The site on the uncharacterized Methanocaldococcus jannaschii protein MJ0905 poses a mixed chemical problem. Positively charged lysines and arginines lie among tyrosines, leucines and a methionine, so a partner has to cover greasy surface without stranding charges away from water. Here that partner is a helical minibinder of 65 residues. Every complex is a computed model, and every binding outcome is a prediction drawn from it, not a measurement.

Target sequence: MSLAFIDPMIIRSLNKSKLRKKILYLLYKMYPHGIYLSEISRRVRSDPSNVLGCLKGMNGRYNGHFSLIELGLVECVERGGVKIYKLTDYGKKIVEVLKDQDSDFIESLRW

Starting binder: SLVALLRGPDPLIGIRAYAQVEEDAAERGISPSEVSGESEEEIEEAKRLFDKFSGEYYDSLLLNN

Folding the sequences together gives this model.
Amino acid sequence: MSLAFIDPMIIRSLNKSKLRKKILYLLYKMYPHGIYLSEISRRVRSDPSNVLGCLKGMNGRYNGHFSLIELGLVECVERGGVKIYKLTDYGKKIVEVLKDQDSDFIESLRW
Amino acid sequence: SLVALLRGPDPLIGIRAYAQVEEDAAERGISPSEVSGESEEEIEEAKRLFDKFSGEYYDSLLLNN
């Protein structure tokens, strides 16, 4: 898959939000494992409500773009009564294309 | 209490309990204290213990990737 075949809505959504990129690349590093909201929040250093908005939206109509789940990049799985968030197979493919252009950003992340 | 679970013999129980409270709070737009019924001071201590134990758990997963 090349950059030219990525849905422009995905590119637009990620370019508007460093937080969305941080979450996406964190989940890529943890793949195939899922991560609790609280741990995502801790590692990206953003409040859980902001992170939750990026993951599943607080209705999708805030910020004017689809959430990471709505874009098909992330899925929510319930384990032991707790929700965990993980990268989908599609999301993994998208990240593998994008990470080459974001290498400086990715290397700057602390986790 | 969340602190008691996090200080218990299996901290994973406390990690899950805290994570559930914090996500419920975020979904409802209220504080973790309002979700659990525990004081703000108890929630702050629970968060401190959560950050330590959950961080250690996920750090170990990263070493295995």

Each candidate makes replacements in the working design, the best binder so far. Residues belong to the binder unless marked as the target's.

## Candidate 1

What do Glu23Ile in helix 2 and Asp51Gln in helix 4 do?

Prediction: The modelled interaction gets much weaker, with no reliable placement of the binder. Glu23 ordinarily lies against target Leu37 and Lys83 and hydrogen-bonds to target Tyr85, while Asp51 touches target Arg42. Removing negative charge beside these basic residues plausibly hurts.

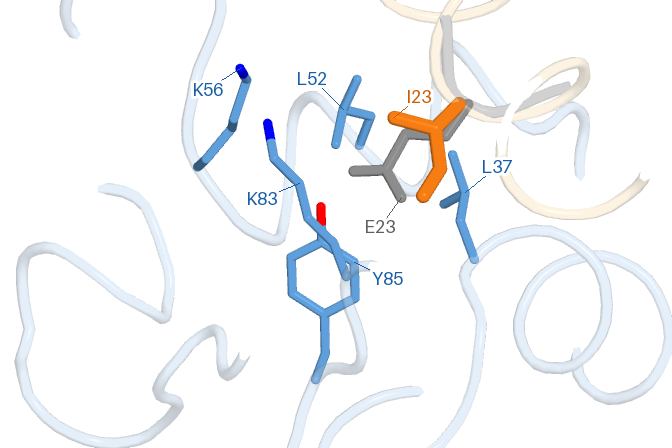
Glu23Ile near target Leu37, Lys83 and Tyr85, with the old side chain gray, the new orange and target residues blue. Throughout, dashed lines are the polar contacts of just the one model drawn; the discussion ignores those that don't recur across predictions.

## Candidate 2

How do Glu22Leu and Glu23Trp fare in helix 2?

Prediction: A far weaker modelled interaction results, and the binder's position is uncertain. Neither hydrophobic side chain can accept hydrogen bonds as the glutamates can from target Ser38 and Tyr85.

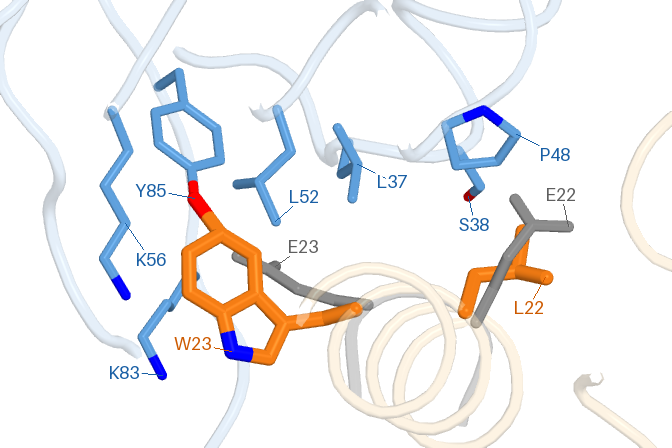
Glu22Leu and Glu23Trp near target Ser38, Pro48 and Tyr85.

## Candidate 3

What about Ile15Met and Ala26Val, also in helix 2?

Prediction: The modelled interaction gets stronger, and both enter the working design. Alanine touches only target Pro48, whereas branched valine also reaches target Ser49 and Leu52. Met15 merely grazes target Tyr36, which Arg16 and Phe50 now contact. Either replacement could be responsible.

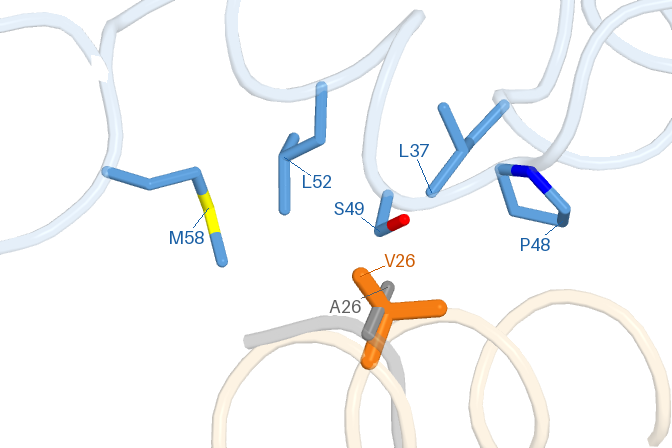
Ala26Val near target Pro48, Ser49 and Leu52.

## Candidate 4

What follows from Val26Asp, Asp59Glu and Leu61Gln?

Prediction: The modelled interaction weakens sharply, leaving no trustworthy arrangement. Aspartate would bring charge to valine's largely nonpolar patch. The helix 4 replacements may disturb Asp59's salt bridge to target Arg43 and Leu61's contact with target His33.

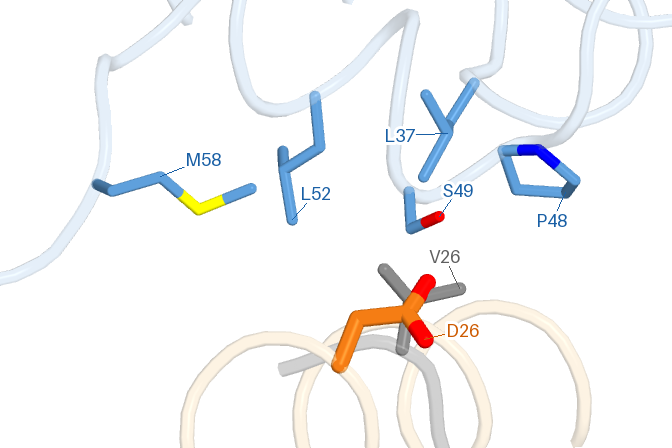
Val26Asp near target Pro48, Ser49 and Leu52.

## Candidate 5

How does helix 2 respond to Arg16Pro, Glu22Met and Val26Ala?

Prediction: The modelled interaction holds about level, so the working design stays. Pro16 still touches target Val82, Met22 meets target Ser38 without the hydrogen bond, and Glu27 takes over valine's contact with target Leu52. These positions appear fairly forgiving.

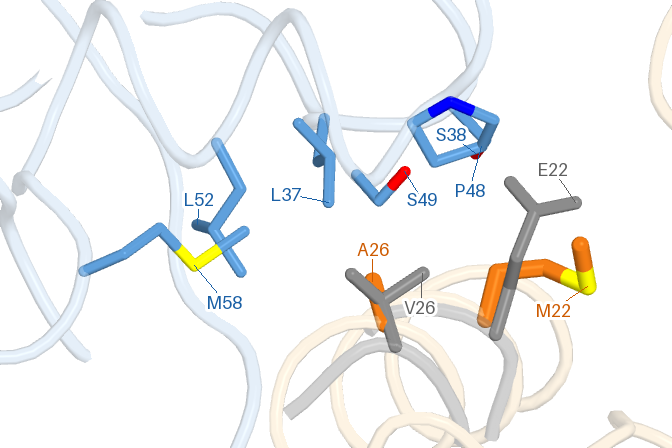
Val26Ala and Glu22Met near target Ser38, Pro48 and Leu52.

## Candidate 6

Do Tyr18Phe, Ser60Arg and Leu63Glu make a difference?

Prediction: Little changes in the modelled interaction, and none is kept. Residue 18 only brushes target Ser38, with or without its hydroxyl, and positions 60 and 63 in helix 4 make no lasting contact.

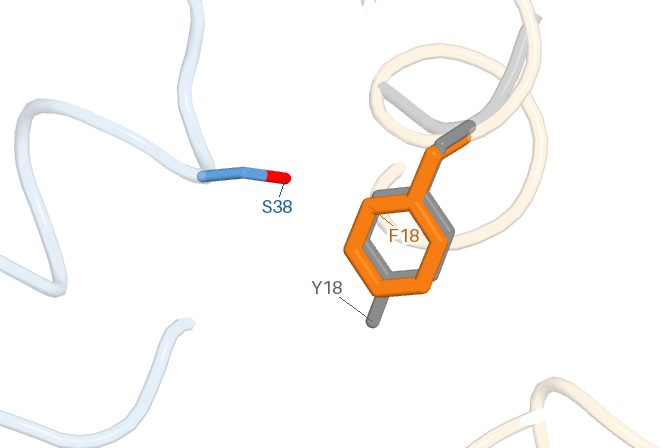
Tyr18Phe beside target Ser38.

## Candidate 7

What happens with Arg16Leu, Tyr58His and Asp59Arg?

Prediction: The modelled interaction becomes much weaker, with no dependable binding geometry. Histidine offers less surface than Tyr58, which spans target Met30, Ile35, Tyr36 and Glu39. Arg59 would also face target Arg43, probably turning attraction into repulsion.

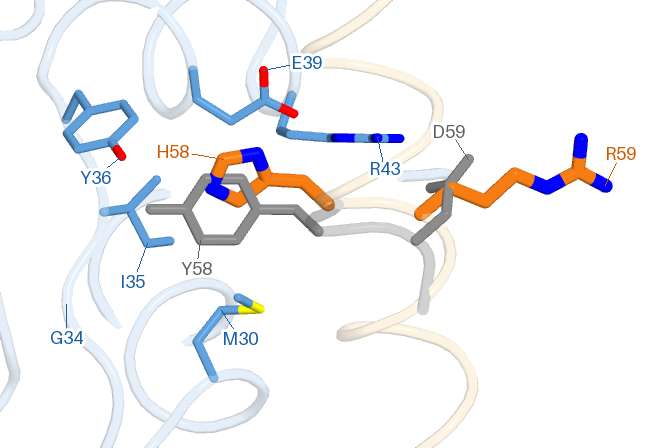
Tyr58His and Asp59Arg near target Met30, Tyr36 and Arg43.

## Candidate 8

What comes of Pro9Glu and Ser39Thr in loops, plus Val35Leu in helix 3?

Prediction: The modelled interaction strengthens, and all three are carried forward. None of these positions steadily touches the target. Glu22 shifts its packing from target Ser38 to target Pro48, but the contacts do not explain the gain.

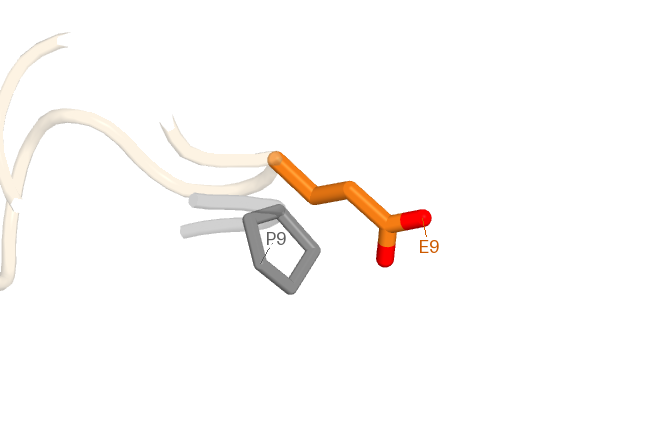
Pro9Glu, with no target residue close enough to draw.

## Candidate 9

Where do Ile13Ala and Tyr18Phe in helix 2 lead?

Prediction: The modelled interaction is about as strong as before, and neither is adopted. Position 13 stays off the interface, and residue 18 again just skims target Ser38.

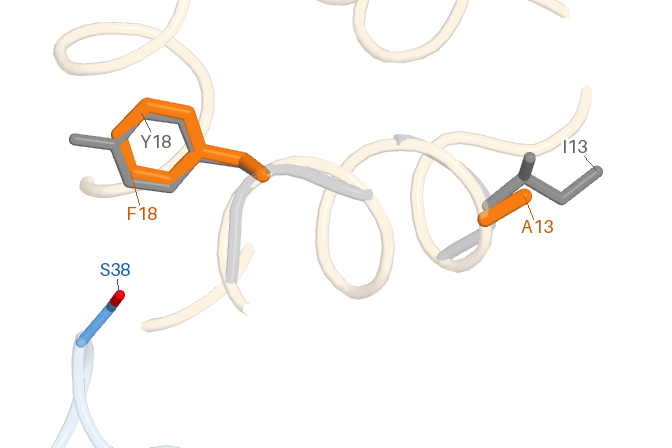
Tyr18Phe and Ile13Ala, shown with target Ser38.

## Candidate 10

How about Leu12Glu, Asp24Glu and Ser36Thr?

Prediction: With the modelled interaction essentially unchanged, the working design stands. These positions in helices 2 and 3 lack persistent target contacts before and after, which may explain their tolerance.

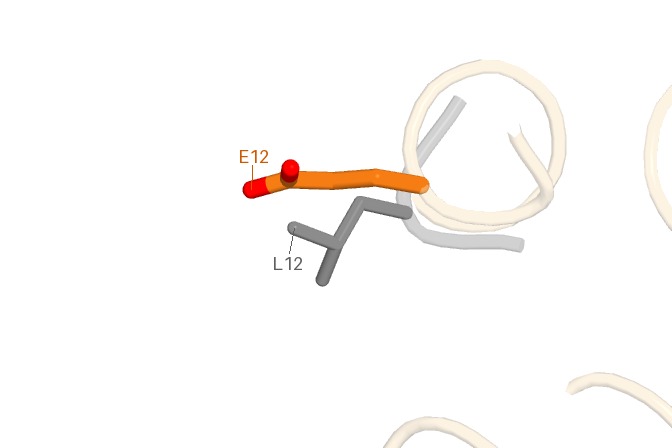
Leu12Glu, with no target residue in drawing range.

## Candidate 11

What do Tyr58Trp and Leu62Glu do in helix 4?

Prediction: They make the modelled interaction far weaker. Tryptophan covers tyrosine's patch but loses the hydrogen bond to the backbone of target Gly34. Glu62 gains a salt bridge to target Arg43 while giving up leucine's contact with target Lys29. The new charge pair apparently cannot offset the altered fit.

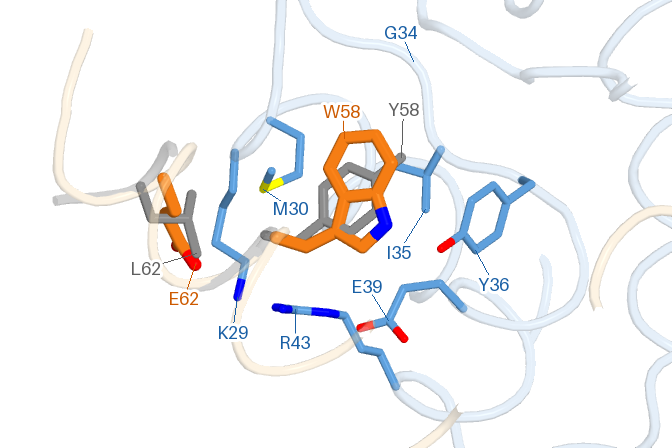
Tyr58Trp and Leu62Glu near target Lys29, Gly34 and Arg43.

## Candidate 12

What is the effect of Glu23Val with Asn65Met at the binder's tip?

Prediction: The modelled interaction gets much weaker. Val23 keeps its contact with target Leu37 but loses target Lys83 and Tyr85, while Met65 settles against target Lys29, which asparagine only grazes. Losing glutamate's reach and polarity is the likelier cause.

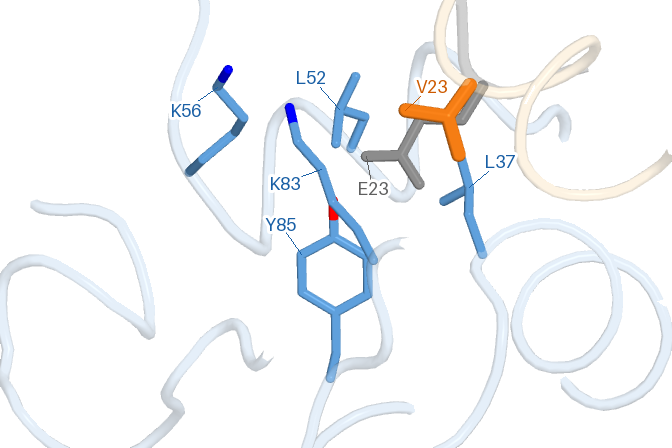
Glu23Val near target Leu37, Lys83 and Tyr85.

## Candidate 13

Does pairing Asp24Glu with Val26Ala matter?

Prediction: The modelled interaction hardly moves, and neither is retained. Position 24 has no steady partner. Alanine loses touch with target Leu52, but Glu27 picks up that contact, perhaps compensating.

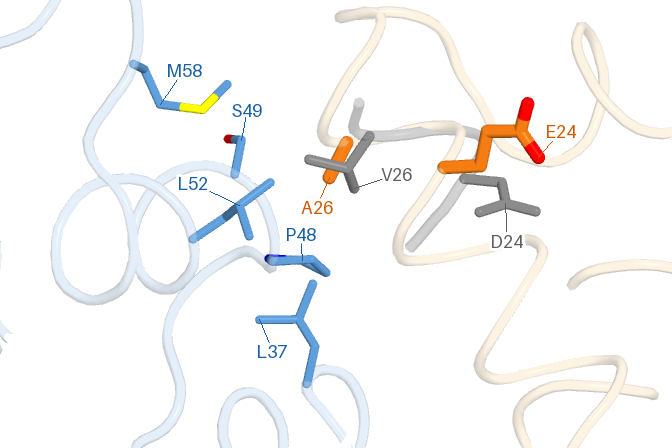
Val26Ala and Asp24Glu, shown with target Pro48, Ser49 and Leu52.

## Candidate 14

What if Ile13Ala and Tyr18Phe come with Leu63Glu?

Prediction: The modelled interaction gets weaker. None gains a target contact, and Gln20 loses its hydrogen bond to the backbone of target Gly81. Comparison with candidate 9 implicates Leu63Glu, yet candidate 6 tolerates it, so its cost seems to depend on context.

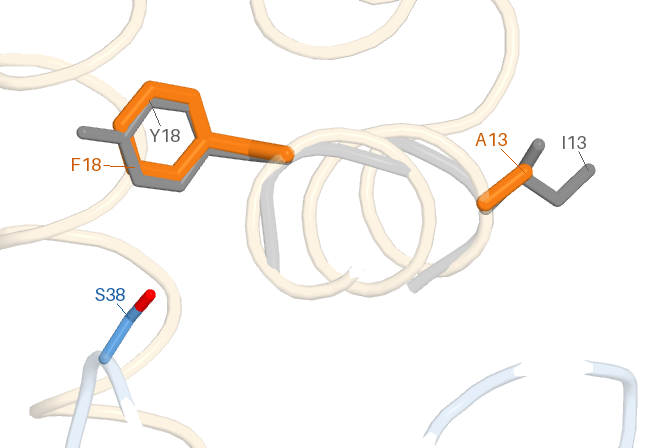
Tyr18Phe and Ile13Ala, shown with target Ser38.

## Candidate 15

How do Arg16Leu and Leu62Tyr fare?

Prediction: The modelled interaction weakens greatly. Leu16 preserves contacts with target Tyr36 and Val82. Tyr62 still meets target Lys29 and Met30 and adds a hydrogen bond to target Arg43, though Leu61 leaves target His33. The contacts do not readily explain so large a drop.

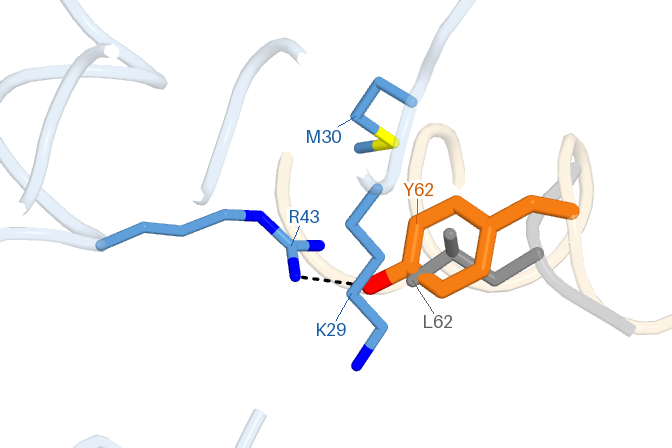
Leu62Tyr near target Lys29, Met30 and Arg43.

## Candidate 16

What results from Val26Ala, Ser36Thr and Thr39Ser?

Prediction: The modelled interaction stays much the same, so none is kept. Positions 36 and 39 remain off the interface, and Glu27 again covers target Leu52. Alanine's repeated acceptability suggests that valine alone does not explain candidate 3.

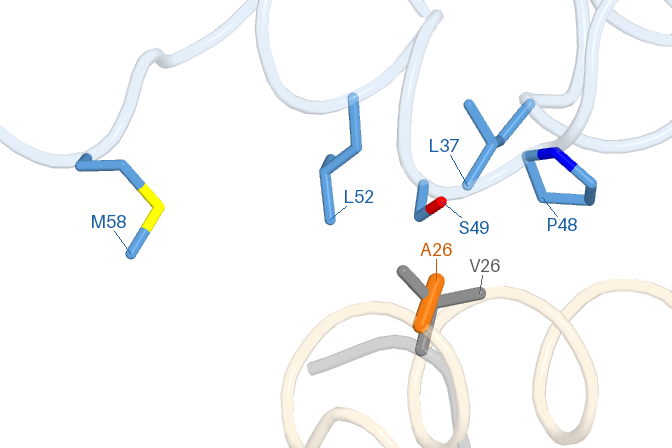
Val26Ala near target Pro48, Ser49 and Leu52.

## Candidate 17

What about Glu40Pro and Ser60Arg in helix 4?

Prediction: The modelled interaction gets slightly stronger, and both join the working design. Neither position holds a target contact, but Asn65 gains hydrogen bonds to the backbone of target Lys29 and Tyr31. Proline often suits the start of a helix, so the benefit may be indirect.

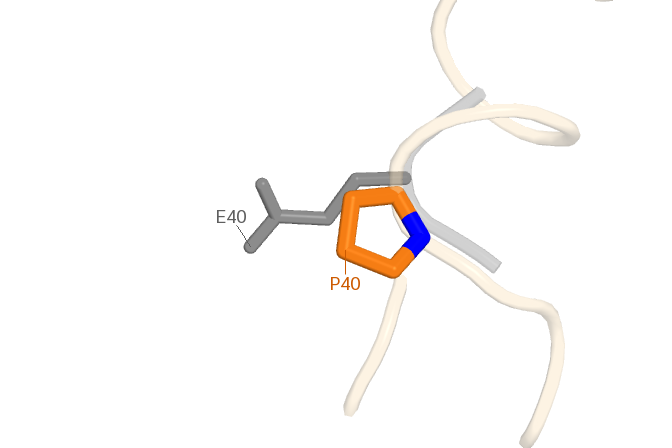
Glu40Pro, with no target residue near enough to show.

## Candidate 18

What do Glu23Leu, Gly55Glu and Asp59Tyr do together?

Prediction: A much weaker modelled interaction follows, without a credible placement. The replacements remove the charges that pair Glu23 with target Lys56 and Asp59 with target Arg43. They may also crowd the spot where Gly55's backbone hydrogen-bonds to that arginine.

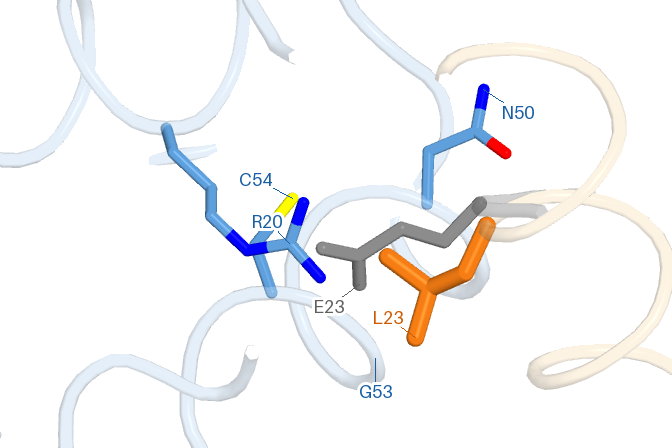
Glu23Leu, with the old binder laid onto the new pose, near target Arg20, Asn50, Gly53 and Cys54.

## Candidate 19

What happens with Glu23Trp, Ser54Tyr and Asn65Tyr?

Prediction: The modelled interaction gets far weaker, and the complex is uncertain. Bulky rings replace Glu23's charge, Ser54's small hydroxyl side chain bonded to target Glu39, and Asn65's backbone-binding amide. Any of these losses could contribute.

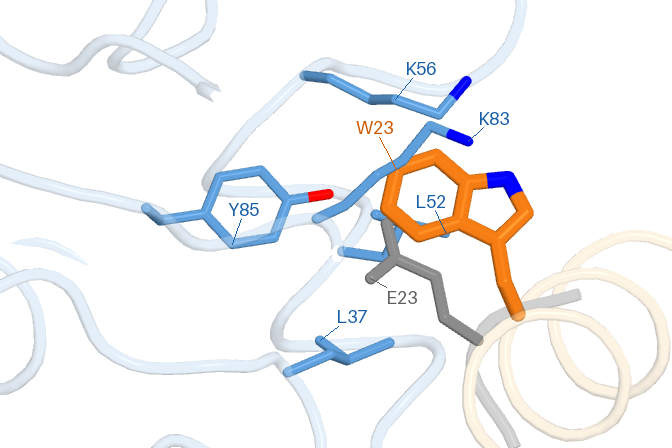
Glu23Trp near target Lys56, Lys83 and Tyr85.

## What this target wants

The best design is candidate 17, carrying Pro9Glu, Ile15Met, Ala26Val, Val35Leu, Ser39Thr, Glu40Pro and Ser60Arg. Its modelled interaction is far stronger than the starting binder's, and its interface is predicted with confidence.

Final binder: SLVALLRGEDPLIGMRAYAQVEEDAVERGISPSELSGETPEEIEEAKRLFDKFSGEYYDRLLLNN

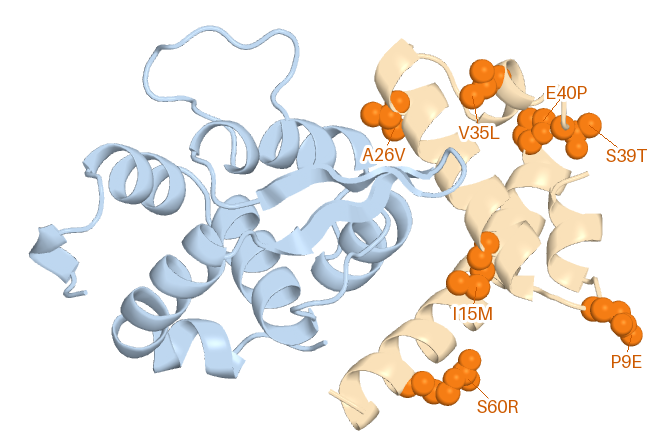
The final complex, with the target pale blue, the binder pale orange and side chains that differ from the start as orange spheres.

The predictions favor acidic side chains facing the target's basic ones. On helix 2, Glu23 pairs with target Lys56 and hydrogen-bonds to target Tyr85, while Glu27, never varied, bridges target Lys56 and Lys83. On helix 4, Asp59 pairs with target Arg43. They also favor tyrosine at 58, combining broad packing with a backbone hydrogen bond, and leucine at 62 against target Lys29 and Met30. Position 26 suits a small nonpolar residue, alanine or valine, and positions outside the interface can help too.

Because replacements come in groups, individual blame remains an inference. Still, the predictions favor avoiding hydrophobic residues at 23, aspartate at 26, histidine or tryptophan at 58, substitutes for Asp59, and glutamate or tyrosine at 62, even when these offer a new polar contact.